Designing a minibinder against a GAIN subdomain

The target is a bony vertebrate protein annotated as containing an AGRL2-4 GAIN subdomain A. The site is a mostly helical surface that mixes hydrophobic and polar side chains.

Target sequence: MKSGEMAANIARELAEHTKNHLYAGDITYSVSAMVQLVNLLDVQLRNLTPGGKDSAARSLNKAMVETVNNLLQPQALNAWRDLNASEQQRAATKLLDTVEDSAFVLADNLLKTDIVRENTDNIRKGQIS

Starting binder sequence: MSELRVDVYREDGKKIRRLVITLDGKEIEIVVDEDGEVEFTNLPEPFVEIFEEAAREWARRRL

Co-folded model of the target and the binder:
């Protein structure tokens, strides 16, 4: 376990859980957990070295990408469709929001800033490897 | 390579928001302009149906 990276470890566990067969409750749970984990990481970064921040941010982002991928697999489709329309739209919107928030957390805490292409109104991106 | 990227830029005077999710060389892309036009790349059709309105809402909140 990486020092001071409890949120990233929990995110890794979420990524592993979503590899299993999913039900509608797993969709809503997973999306809510992702939101909370991004927020938890922000709190925990305060006590980390710059290298620790970079490592924790990369670990979280990798787990988030894996979780999103698992939720968008064909085998997860029935779980999404078992949500009513309001729940489905809310979960989908929240998923996109937290994916974006995760990308900004990564960009803010990397030792190497990813290339930000600043033409007139272009802003930024986050990357992991 | 795993990647998560958001680009915000202008094209032909319109603000564009582009989300890219890359896992193992496969790239899922969601592009929304300020008029609410949405384009998906490599997202299976059933998920396009699920995410179309969500993508508009996501972009609207951030414009």

All structures and effects described here were predicted, and none rests on a binding measurement.

The 63-residue binder presented a sheet and a C-terminal helix. Its first two strands lay against the target's Val65, Val99 and Glu100, while its helix ran from Leu72 and Trp80 to the acidic Asp97, Glu100 and Asp101. Residues numbered above 63 always belong to the target, and lower numbers mean the binder unless stated otherwise. Each mutant was built on and compared with the reference, the best design so far, initially the starting binder.

S2F+V8D+F47Y+F51R likely disfavored complex formation strongly. No reliable pose emerged, so the new contacts are unknown. In the reference, the helix residue Phe51 sat among the target's Leu72, Trp80, Ala92, Leu95 and Leu96. Burying a charged arginine in that hydrophobic pocket is a plausible cause, although the other substitutions may have contributed.

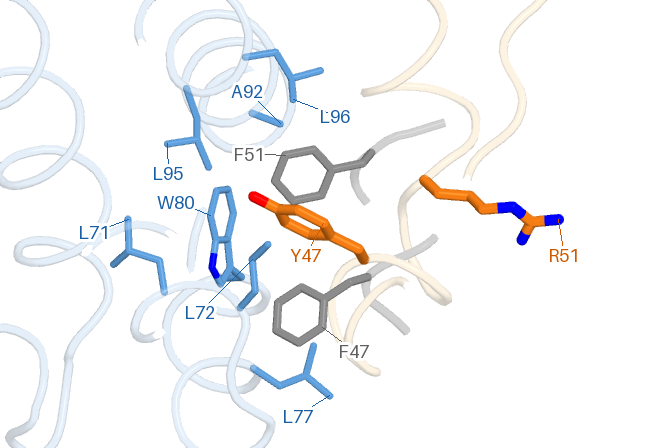
F47Y and F51R overlaid on the earlier pose near Leu72, Trp80 and Leu96, with old side chains gray, new ones orange and target residues blue. The close-ups each come from a single predicted structure, whose polar contacts are dashed; the text counts only contacts that most of the models share.

The E3L+R10N+I28E+A54L variant was predicted to bind far less strongly, and it too could not be placed with confidence. It removed the first strand's Glu3 hydrogen bond to Gln127 and Arg10 salt bridge to Asp121. It also put a charge near Leu72 and enlarged Ala54, where the helix rested on Ala92 and Thr93.

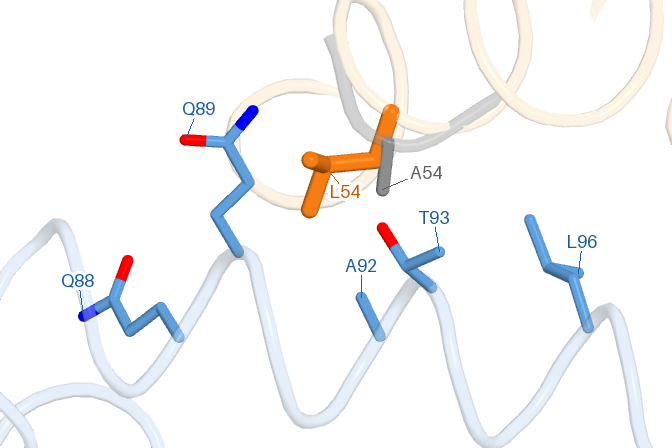
A54L with the target's Gln89, Ala92 and Thr93.

According to the structural model, I30T+I50V decreased binding to the target. In the third strand, Thr30 lost isoleucine's light touch on Leu96. In the helix, Val50 still met Trp80 and Gln88. Both substitutions reduced hydrophobic bulk, which may have loosened the packing.

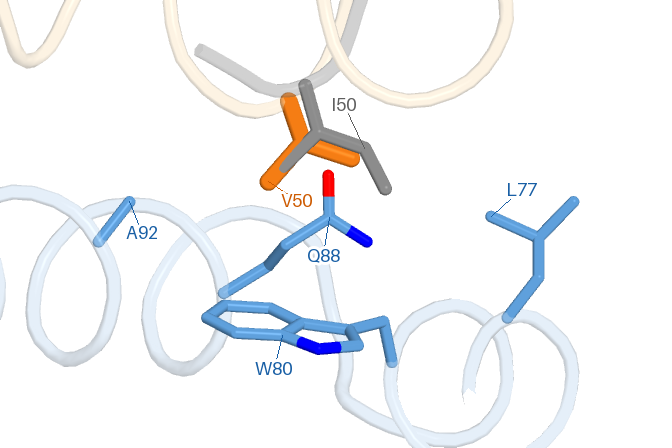
I50V with the target's Trp80 and Gln88.

E3A+V6A+I21L+F47Y likely favored complex formation, and this mutant became the reference. Near the start of the helix, Tyr47 kept phenylalanine's packing on Leu72, Gln73, Leu77 and Trp80 and added hydrogen bonds to the backbone of Leu71, Gln73 and Leu77. In the second strand, Leu21 settled on Val65 and Val68, which isoleucine had only grazed. These gains apparently outweighed the lost Glu3 bond and the lighter contact of Ala6 with Glu100.

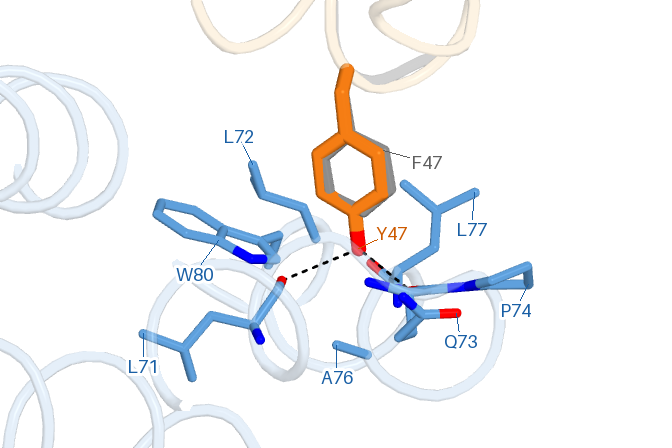
F47Y with the target's Leu71, Gln73, Leu77 and Trp80.

The R5V+A6I+V8Y+F51L variant was predicted to bind less strongly. The new first-strand residues made little or no contact, and the pose shifted. Leu51 retained Leu72 and Ala92 but lost Trp80, Leu95 and Leu96, suggesting that leucine filled the pocket less well than the aromatic ring.

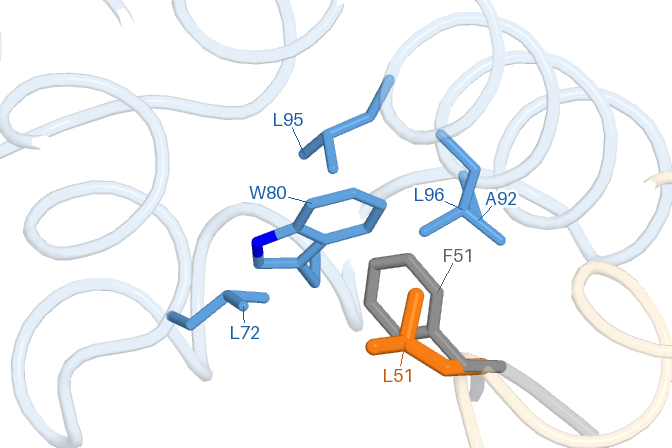
F51L with the target's Leu72, Trp80, Ala92, Leu95 and Leu96.

In the structural model, M1F+A6P+L23E+F51M greatly decreased binding. The pose shifted, and the previously free N-terminus now packed Phe1 around Val65 and Val99. However, Met51 held only Ala92 and Leu96, and Glu23, though hydrogen-bonded to Asn69, approached the like-charged Glu66. Pro6 may also have disturbed the first strand, since proline lacks a backbone hydrogen-bond donor.

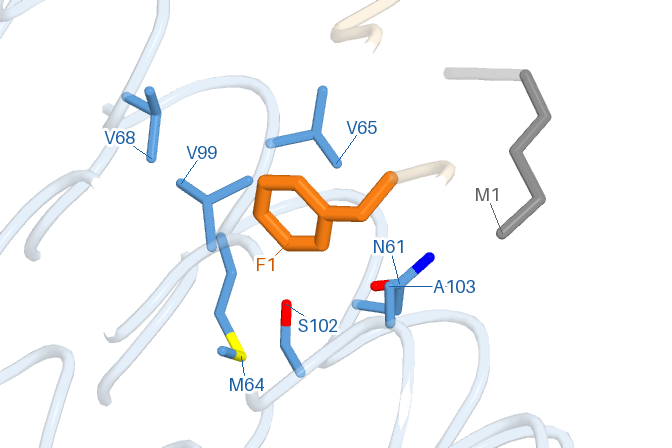
M1F near the target's Met64, Val65 and Val99, with the old binder overlaid on the new pose.

R10F+L23I+F51N+A55V likely disfavored complex formation by a wide margin. No dependable pose was found. Asn51 offered a small polar amide to a hydrophobic pocket, a poor match, but its effect could not be separated from the rest, including the enlargement of Ala55 beside Leu96.

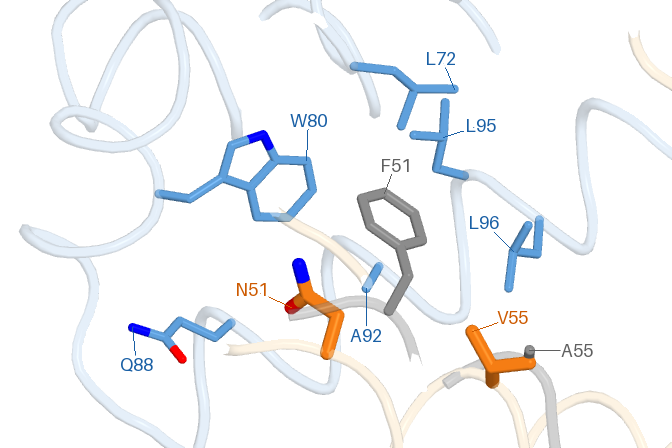
F51N and A55V with the target's Leu72, Trp80 and Leu96.

The M1Y+L4T+L19F+R62N variant was predicted to bind much less strongly. In a shifted pose, Tyr1 hydrogen-bonded to the target's Asn61 and Ser102, and Phe19 kept leucine's contacts with Val99 and Glu100. Thr4, however, abandoned the packing of Leu4 on Val99, Ser102 and Ala103, and Asn62 lost the salt bridges from the helix end to Glu100 and Asp101. The new contacts apparently could not replace those anchors.

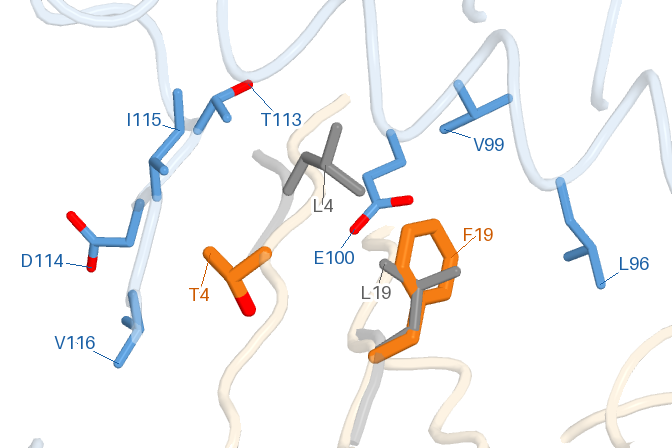
L4T and L19F near the target's Leu96, Val99 and Glu100, with the old binder overlaid on the new pose.

According to the structural model, A3E+L19I+Y47F+F51L decreased binding. Glu3 reached Ile128 and Ser129, and Ile19 preserved the existing packing. Phe47, lacking the hydroxyl, lost the hydrogen bonds to the target backbone, while Leu51 packed only on Ala92. Either loss on the helix could explain the result.

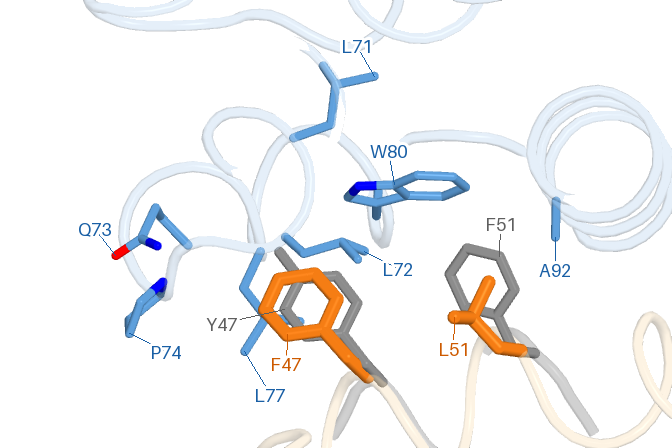
Y47F and F51L with the target's Leu71, Leu72, Trp80 and Ala92.

Y9W+L43M likely left complex formation essentially unaffected, and the reference was retained. Position 9 in the first strand made no lasting target contact with either ring, and the loop residue Met43 gave up only a marginal contact with Leu72.

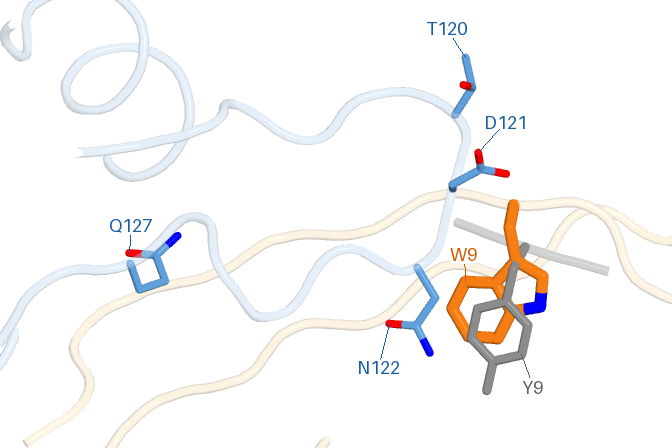
Y9W with the target's Thr120, Asp121 and Asn122.

The M1Y+A6N+F51W+E57L variant was predicted to bind far less strongly. Trp51 kept all of phenylalanine's partners, but the pose shifted, and Leu4 and Leu19 came off Val99. Tyr1 met the target's Lys62, Asn6 brushed Asn122, and position 57 on the helix traded Thr93 for Gln89. The larger ring may have displaced the binder, though any of the substitutions could have done so.

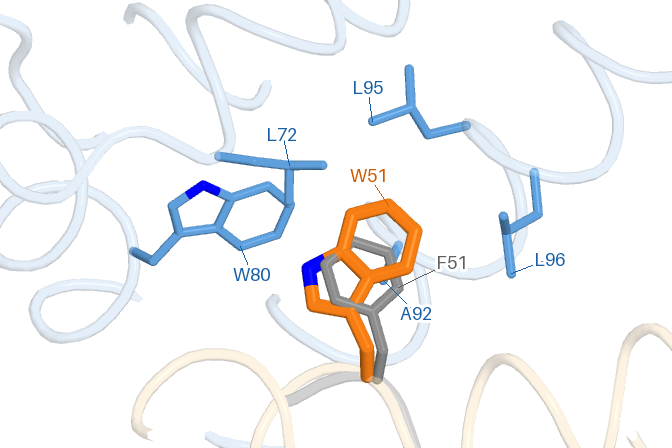
F51W with the target's Leu72, Trp80, Leu95 and Leu96.

In the structural model, V8R+K15R increased binding, and both substitutions were carried forward. Val8 had made no persistent contact in the reference, whereas Arg8 reached from the first strand to form a salt bridge with Glu100 and pack on Phe104. Position 15 stayed out of contact, so the long cationic side chain at position 8 was the likelier contributor.

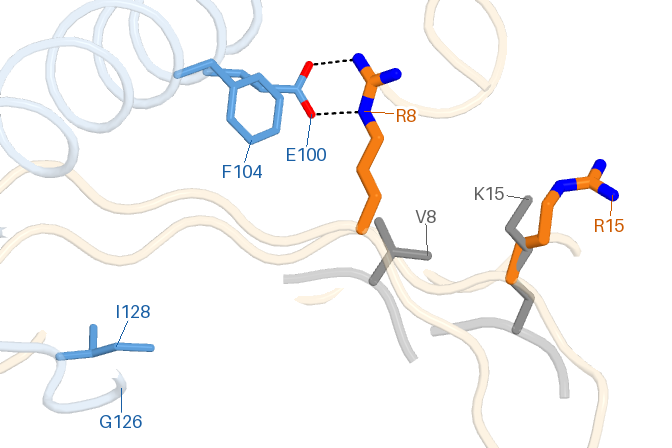
V8R and K15R with the target's Glu100 and Phe104.

S2V+E53D+E57K+W58Y likely disfavored complex formation strongly. Val2 added contact with the target's Lys62, and Asp53 changed little. Lys57 left Thr93, and Tyr58 kept the hydrogen bond to Glu100 but lost tryptophan's packing on Leu96 and Asp97. This suggested that the broad indole surface mattered more than its hydrogen bond.

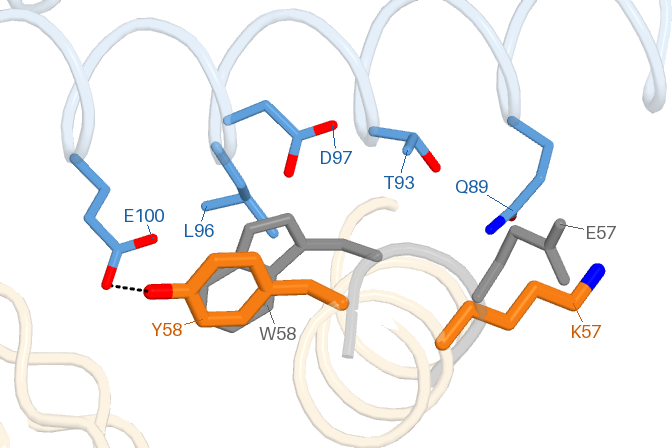
W58Y and E57K with the target's Thr93, Leu96, Asp97 and Glu100.

The L21T+A54V+A55Y+R62D variant was predicted to bind much less strongly. Val54 and Tyr55 both gained packing on Leu96, but Glu57 lost Thr93 and Trp58 lost Asp97, as though the added bulk had nudged the helix away. Thr21 only skimmed Val68. Asp62 replaced the salt bridges to Asp97 and Asp101 with a charge that this acidic patch should repel.

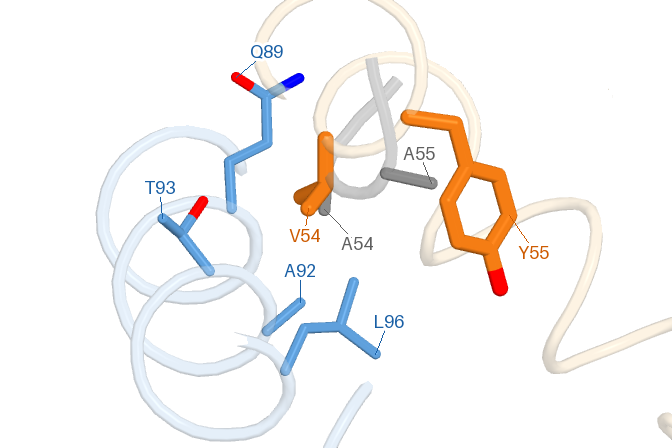
A54V and A55Y with the target's Ala92, Thr93 and Leu96.

According to the structural model, E53R+A54G left binding about the same, so it was not adopted. Arg53 hydrogen-bonded to Gln89, which glutamate had hardly reached. Gly54 exchanged alanine's packing for a backbone hydrogen bond to Thr93, while Trp58 lost its bond to Glu100. Gains and losses may have balanced.

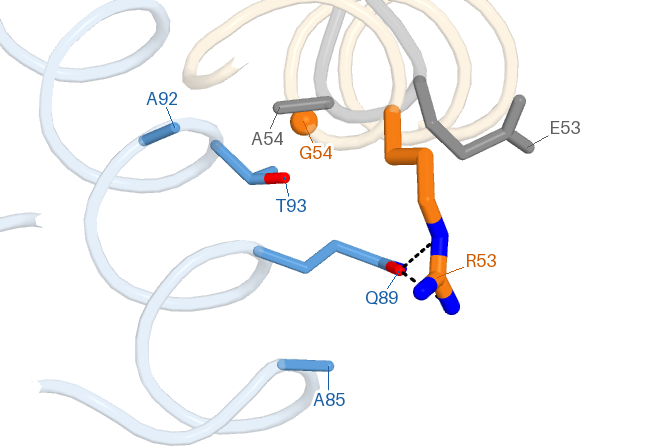
A54G and E53R with the target's Gln89, Ala92 and Thr93.

R5S+L21Q likely disfavored complex formation. Ser5, replacing a peripheral arginine, hydrogen-bonded to Glu100 in a shifted pose. Gln21 lost leucine's packing on Val68, and Leu4 left Val65. A polar amide was presumably a poor partner for these valines.

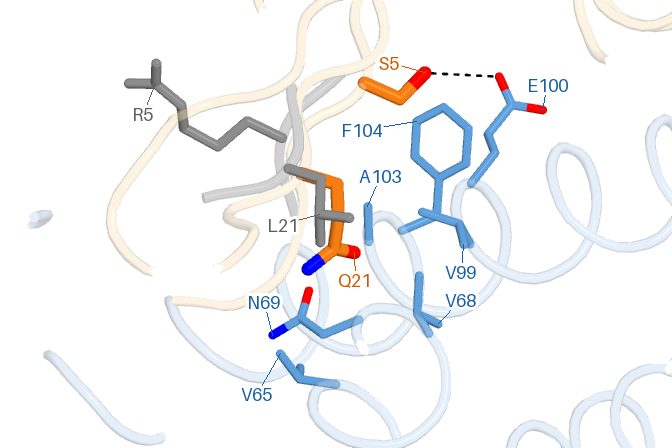
R5S and L21Q near the target's Val65, Val68 and Glu100, with the old binder overlaid on the new pose.

The M1P+S2D+R17I+L19A variant was predicted to bind more strongly, and it became the reference. Pro1 made no stable contact, and Asp2 held Val65 more loosely than serine had. In the second strand, Ile17 replaced a salt bridge to Glu100 with packing, and Ala19 gave up most of leucine's contacts. Elsewhere, Leu4 gained a backbone hydrogen bond to the target's Asn61, and Leu23 packed on Val65. Smaller side chains may have let the sheet settle better, but the contacts do not fully explain the gain.

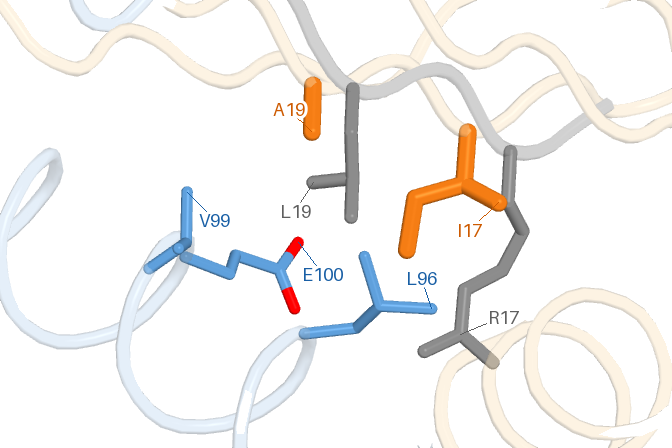
L19A and R17I with the target's Leu96, Val99 and Glu100.

In the structural model, A54M+R62N greatly decreased binding. Met54 extended to Gln89, but Glu57 again lost Thr93. Neutral Asn62 forfeited arginine's salt bridges to Asp97, Glu100 and Asp101 and its hydrogen bond to the Asp97 backbone. Crowding and lost charge pairing may both have contributed.

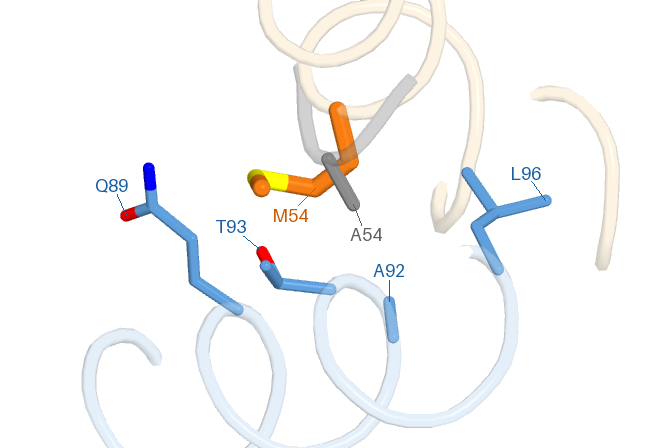
A54M with the target's Gln89, Ala92 and Thr93.

L21N+A54Y likely disfavored complex formation strongly. Asn21 kept Val68 but lost Val65 and Asn69, and Leu4 lost its bond to the target's Asn61. Tyr54 lay against Gln88, Gln89 and Ala92, while both it and Glu57 were off Thr93, again consistent with too little room beneath the helix.

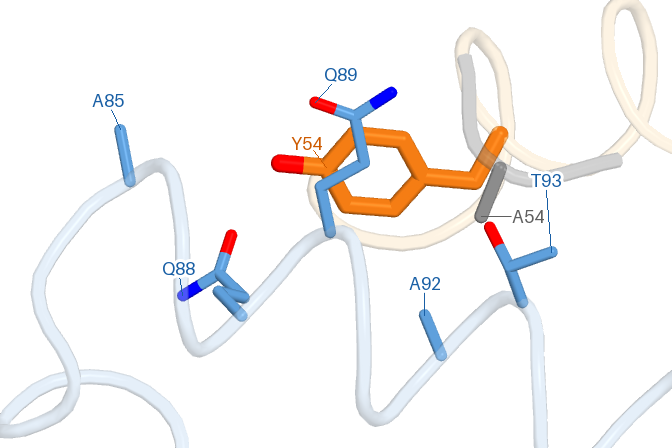
A54Y with the target's Gln88, Gln89, Ala92 and Thr93.

The best design overall carried E3A+V6A+I21L+F47Y, V8R+K15R and M1P+S2D+R17I+L19A. It had a confidently modelled interface and was predicted to bind far better than the starting binder.

Final binder sequence: PDALRADRYREDGKRIIRAVLTLDGKEIEIVVDEDGEVEFTNLPEPYVEIFEEAAREWARRRL

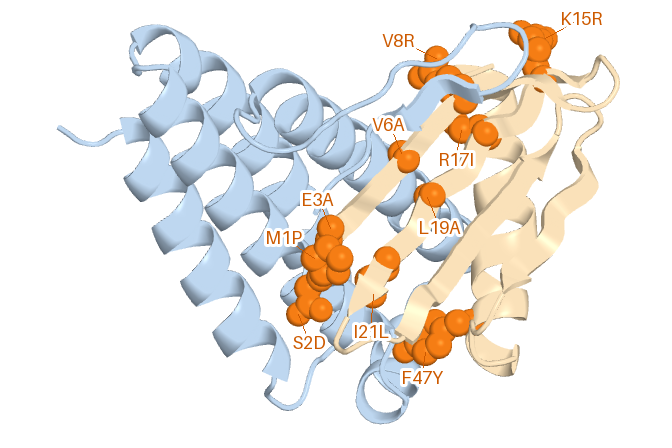
The final complex, with the target pale blue, the binder pale orange and side chains that differ from the start shown as orange spheres.

Because substitutions always came in groups, the preferences at single positions remain inferences. On the helix, the predictions favored Tyr47 for packing and for hydrogen bonds to the target backbone, Ile50 against Trp80, Phe51 in the pocket between Leu72 and Leu96, and Trp58 across Leu96 and Asp97. Position 54 suited alanine or glycine, which left Glu57 able to reach Thr93. On the sheet, they favored leucines at 4, 21 and 23 over the surface around Val65, with alanine sufficient at 19. The target's Asp97, Glu100 and Asp101 called for positive partners, supplied by the binder's Arg8, Arg61 and Arg62.

The predictions argued against replacing Phe51, enlarging position 54, placing polar residues at 4 or 21, and neutralizing or reversing the charge at 62. New contacts at the edge of the site did not rescue mutants that had given up these central ones.